# An antibody Fv against a Frigidibacter glutaredoxin-domain protein

An arginine sits in a surface loop of this target, a glutaredoxin domain-containing protein from Frigidibacter, and several light-chain side chains of the starting antibody gather around it. Nearby lie an arginine-rich helix and a tryptophan. Every structure and every gain or loss of binding described here is a computer prediction, not a measurement.

The target sequence, possibly one domain of the protein: MSHNHIELFTTPTCPDCVILKRWLEAQGLVYIERDLRNPGIAEEARRRTGLRIAPITIIDGKALWGPAADQIARLRPLIGVAHAD

The starting Fv: VH: EVQLVESGGGLVQPGGSLRLSCAASGFTFSDYTMHWVRQAPGKGLEWVSAILNIEDYTYYADSVKGRFTISRDNSKNTLYLQMNSLRAEDTAVYYCARDIFFDEDSDEYSGVWGQGTLVTVSS VL: DIQMTQSPSSLSASVGDRVTITCQASQDIIFFLNWYQQKPGKAPKLLIYDADNLHTGVPSRFSGSGSGTDFTFTISSLQPEDIATYYCQQDYSAKLTFGQGTKVEIK

Numbering runs sequentially along each chain, without an antibody numbering scheme. Binder residues are labelled VH or VL, and unlabelled residues, such as the loop's Arg52, belong to the target. Each step modifies the incumbent, the best design so far, and is compared with it.

## CDR-H2 and CDR-L3 along the target loop

The first step puts valine in place of VH Asn53, which hydrogen-bonds to the backbone of Gly50. The variant ranks higher and becomes the incumbent. Valine rests against Thr49, while VH Leu52 loses its contact with Trp65. A small nonpolar side chain may suit the threonine's methyl group well enough to repay the lost hydrogen bond.

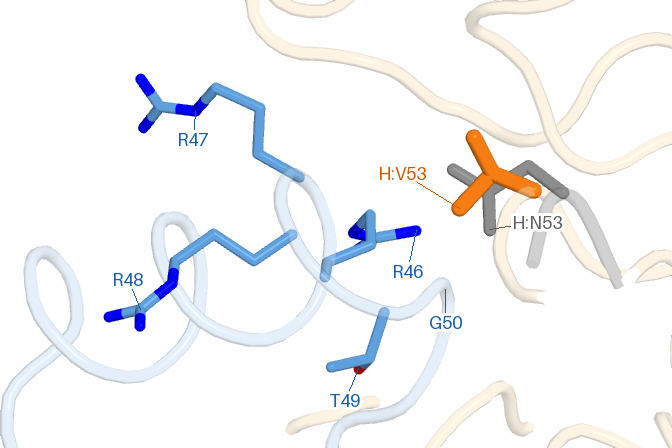
Valine in place of VH Asn53 near Thr49 and Gly50, with the old side chain gray, the new one orange and target residues blue. In every panel, a dashed line is a polar contact in that particular model; the text counts only contacts that most of the models share.

Next comes isoleucine in place of VL Tyr92, which lies against Arg52 and Ile53 and shares a backbone hydrogen bond with the latter. The substitution is predicted to be strongly deleterious, and no reliable complex emerges. A short, branched side chain probably cannot cover the surface that the ring does.

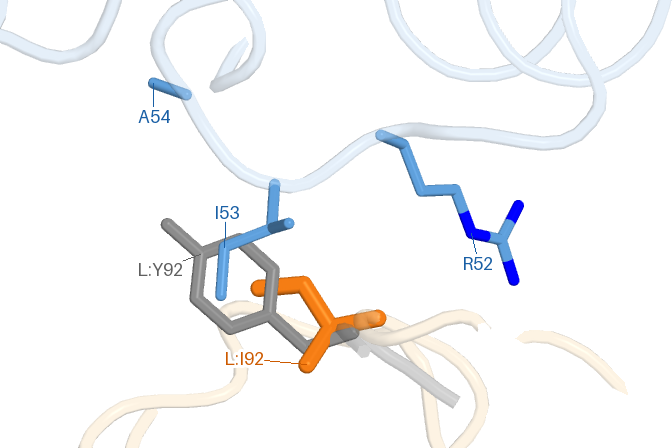
Isoleucine in place of VL Tyr92, with Arg52, Ile53 and Ala54.

## CDR-H3 and the arginine-rich helix

One step combines asparagine in place of VH Asp99 with valine in place of VH Phe101. The aspartate only grazes Arg46 and Gly50, and the phenylalanine leans on Arg47. Together the substitutions are predicted to be neutral, so neither is kept. Asparagine retains the same faint contacts, while valine just brushes Glu43, Arg46 and Arg47. The ring's packing seems dispensable, at least in this pairing.

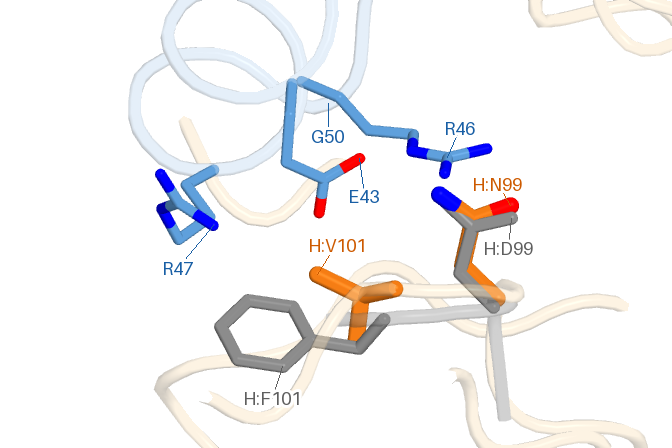
Asparagine in place of VH Asp99 and valine in place of VH Phe101, with Glu43, Arg46, Arg47 and Gly50.

Another pairs leucine in place of VH Asp99, on the fringe of Arg46 and Gly50, with lysine in place of VL Tyr92, the ring against Arg52 and Ile53. This design is far inferior by the score and has no dependable binding pose. Lysine would bring positive charge close to Arg52, but the leucine may share the blame.

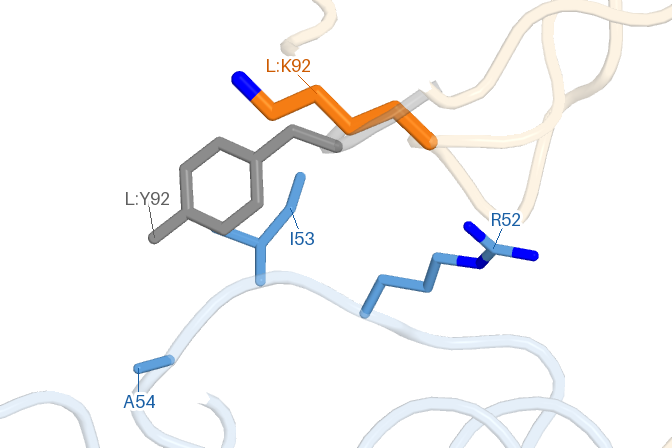
Lysine in place of VL Tyr92, with Arg52, Ile53 and Ala54.

Asparagine in place of VH Asp99 then appears alone, removing the charge from the residue that skims Arg46 and Gly50. It ranks about level with the incumbent, which stays. Asparagine still touches Arg46 lightly, suggesting that the aspartate's charge contributes little despite the arginine nearby.

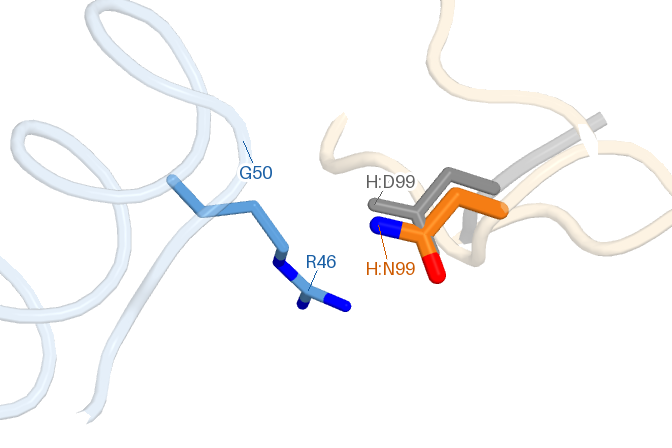
Asparagine in place of VH Asp99, with Arg46 and Gly50.

## Around Leu51, Arg52 and Ile53

Glycine in place of VL Asp50 removes a side chain that forms a salt bridge with Arg52. The design ranks much lower, and the model cannot place it on the target with confidence. Glycine offers no charged group to pair with the target, and its flexibility may also loosen CDR-L2.

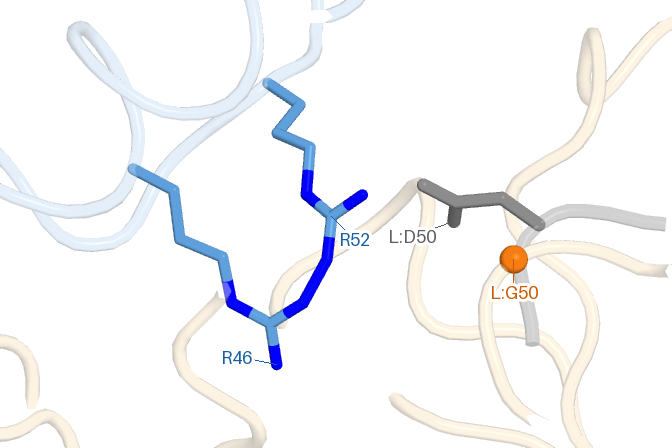
Glycine in place of VL Asp50, with Arg46 and Arg52.

Methionine in place of VH Leu52 alters a nonpolar contact with Leu51. It is predicted to be highly deleterious, leaving the pose uncertain. Both side chains are hydrophobic, so shape is the likelier issue: compact, branched leucine may fit where a longer, more flexible chain does not.

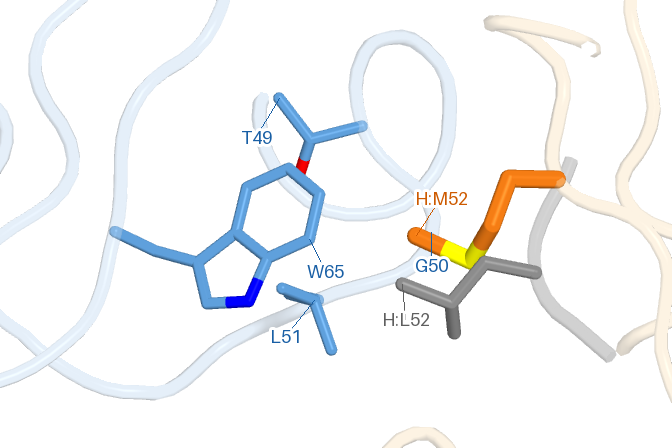
Methionine in place of VH Leu52, with Thr49, Gly50, Leu51 and Trp65.

The following step puts aspartate in place of VL Ser93, which hardly reaches Ile53. The predicted effect is neutral, and serine stays. Aspartate makes fuller contact with Ile53, but a carboxylate probably gains little from a hydrocarbon neighbour.

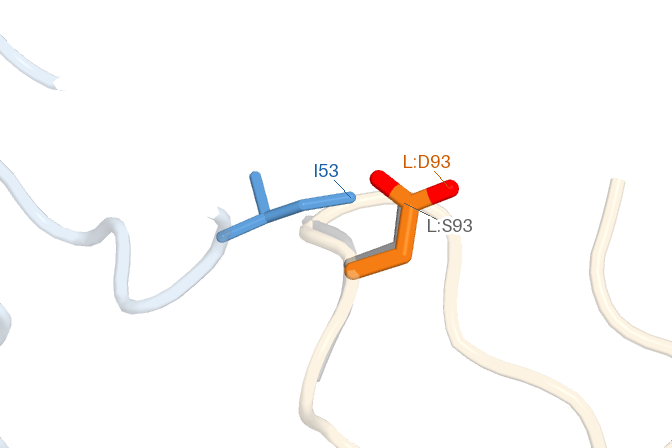
Aspartate in place of VL Ser93, beside Ile53.

Phenylalanine in place of VL Tyr92 keeps the ring that meets Arg52 and Ile53 and drops only the hydroxyl. The variant is markedly inferior by the score, with no trustworthy pose. In the starting complex this tyrosine hydrogen-bonds to the backbone of Ala54, so the hydroxyl plausibly anchors the ring against the loop.

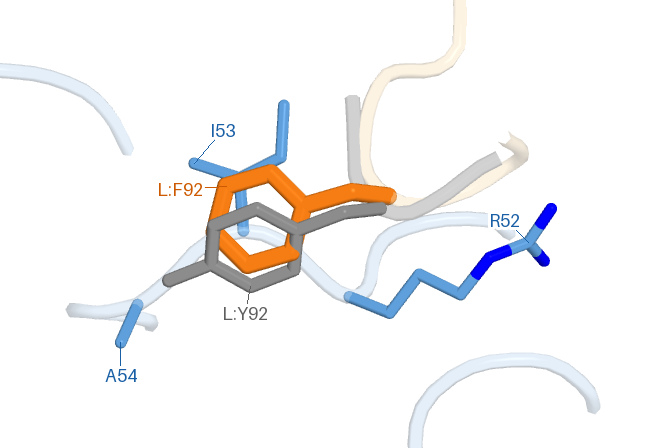
Phenylalanine in place of VL Tyr92, with Arg52, Ile53 and Ala54.

Lysine in place of VL Asp50 reverses the charge of Arg52's salt-bridge partner. The design ranks about the same and is not adopted. Lysine finds its own salt bridge, with Glu43, and the surroundings rearrange. VL Asp91 loses its salt bridge with Arg46 but gains backbone hydrogen bonds to Arg46 and Arg52, while VH Ile100 and VL Tyr92 lose theirs to Arg46 and Ile53, respectively. Taken with the glycine result, this suggests that the position needs a charged partner on the target, and that one of either sign is within reach.

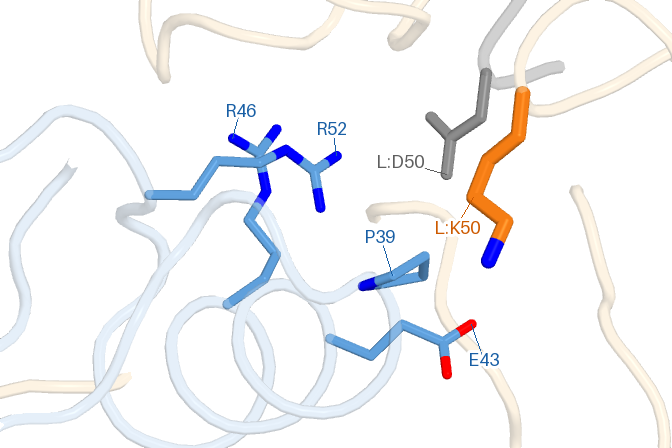
Lysine in place of VL Asp50, with Pro39, Glu43, Arg46 and Arg52.

Tryptophan in place of VL Tyr92 offers Arg52 and Ile53 a larger ring than the one they now touch. It ranks far lower, and no convincing complex is predicted. The indole may be too bulky, and it cannot put a hydrogen-bond donor where tyrosine does.

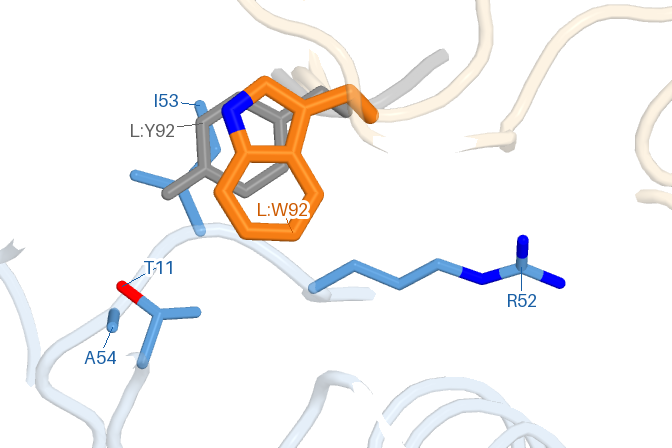
Tryptophan in place of VL Tyr92, with Thr11, Arg52, Ile53 and Ala54.

## CDR-L1 and its neighbours

Leucine in place of VL Phe32 arrives together with valine in place of VL Tyr92. Both original rings touch Arg52, with the phenylalanine also meeting Ala42 and the tyrosine Ile53. The pair is predicted to be severely deleterious and yields no settled pose. Given the other results at VL Tyr92, losing the tyrosine could be explanation enough, so the leucine cannot be judged separately.

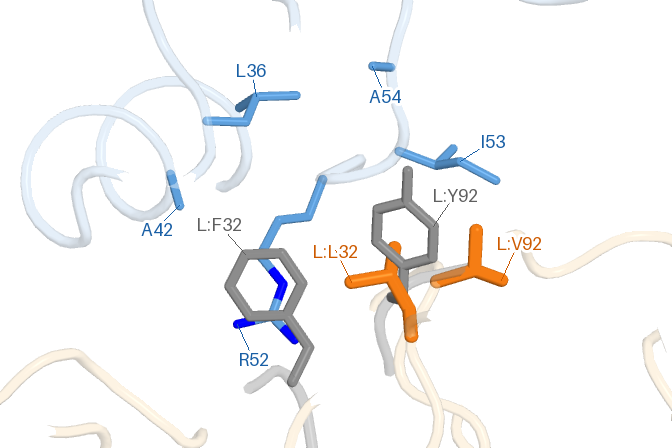
Leucine in place of VL Phe32 and valine in place of VL Tyr92, with Leu36, Ala42, Arg52, Ile53 and Ala54.

Then comes isoleucine in place of VH Met34, which has no steady contact with the target, alongside methionine in place of VL Phe32, the ring on Ala42 and Arg52. The result is superior by the score, and both substitutions enter the incumbent. The isoleucine likewise stays clear of the target, and the methionine keeps the Arg52 contact but not the one with Ala42. Elsewhere in CDR-L1, VL Asp28 gains a hydrogen bond to Thr13 and VL Ile30 now meets Leu36. A pliable side chain may let that loop settle closer, though an indirect effect of the VH change is also possible.

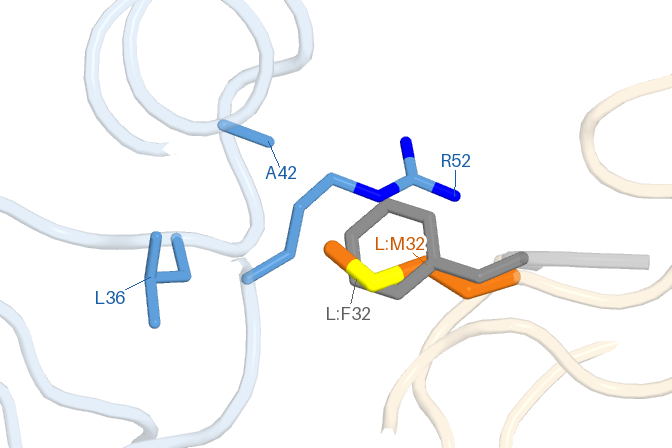
Methionine in place of VL Phe32, with Leu36, Ala42 and Arg52.

## The helix end and the adjoining loop

Lysine in place of VH Val53 replaces the side chain resting on Thr49. The substitution is predicted to be beneficial and is carried forward. Lysine hydrogen-bonds to the backbone of Arg47 and lies against Gly50. VH Glu55 gains a salt bridge with Arg74 and contact with Trp65, while VH Phe102 gives up a backbone hydrogen bond to Glu43. Carbonyls at the end of a helix suit a positive charge, and lysine probably combines nonpolar contact, as valine offered, with a hydrogen bond, as asparagine did.

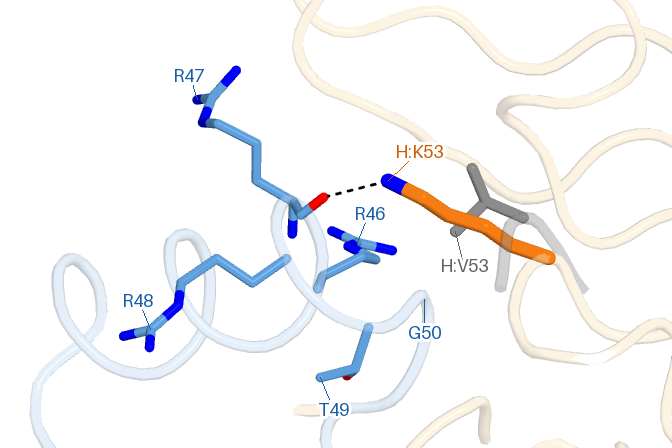
Lysine in place of VH Val53, with Arg46, Arg47, Arg48, Thr49 and Gly50.

Asparagine in place of VL Ser93 changes the residue that sits just at the edge of Ile53. The variant ranks much lower, and the incumbent stands. Asparagine presses against Ile53, but VL Tyr92 loses its hydrogen bond to Ala54 and VH Phe101 its contact with Arg46. Disturbing the tyrosine may be the cost, although contact with Ile53 does not explain why the similarly sized aspartate is tolerated in an earlier incumbent.

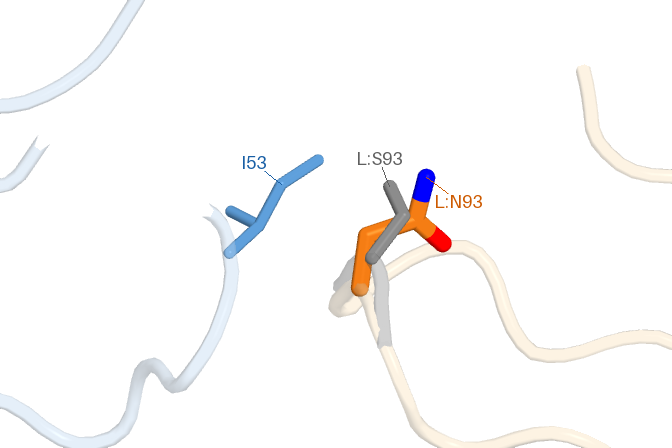
Asparagine in place of VL Ser93, beside Ile53.

## What the target asks of a binder

The best design carries isoleucine in place of VH Met34, lysine in place of VH Asn53 and methionine in place of VL Phe32. It ranks far higher than the start, and its interface is predicted with confidence.

Its sequence: VH: EVQLVESGGGLVQPGGSLRLSCAASGFTFSDYTIHWVRQAPGKGLEWVSAILKIEDYTYYADSVKGRFTISRDNSKNTLYLQMNSLRAEDTAVYYCARDIFFDEDSDEYSGVWGQGTLVTVSS VL: DIQMTQSPSSLSASVGDRVTITCQASQDIIFMLNWYQQKPGKAPKLLIYDADNLHTGVPSRFSGSGSGTDFTFTISSLQPEDIATYYCQQDYSAKLTFGQGTKVEIK

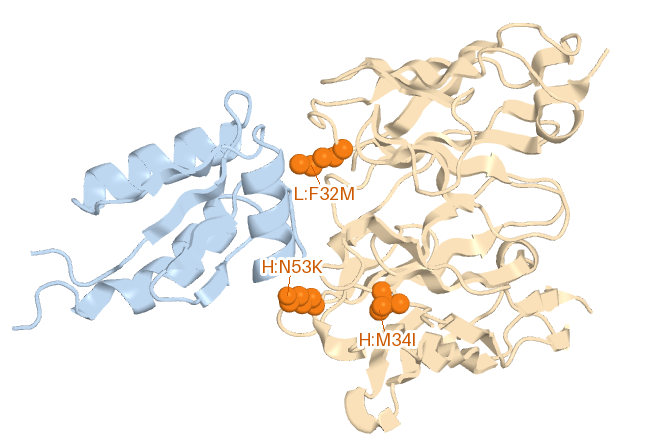
The final complex, with the target pale blue, the binder pale orange and side chains that differ from the start as orange spheres.

The predictions favor a binder that surrounds Arg52 with both packing and charge. VL Tyr92 appears to need its ring and its hydroxyl, since every design replacing it ranks far lower. VL Asp50 and VL Asp91 supply salt bridges, and lysine is an even alternative to the former. VL Met32 packs on the same arginine, though its predicted benefit is shared with VH Ile34.

In CDR-H2, the predictions favor branched VH Leu52 against Leu51 and Trp65, and the long, positive VH Lys53 reaching the backbone of Arg47. VH Ile54, Glu55, Tyr57 and Tyr59 also gather around Trp65, although no step tests them. VH Asp99 and VH Phe101 look more forgiving. The changes to avoid, by these predictions, are any replacement of VL Tyr92 tried here, glycine in place of VL Asp50, methionine in place of VH Leu52 and asparagine in place of VL Ser93.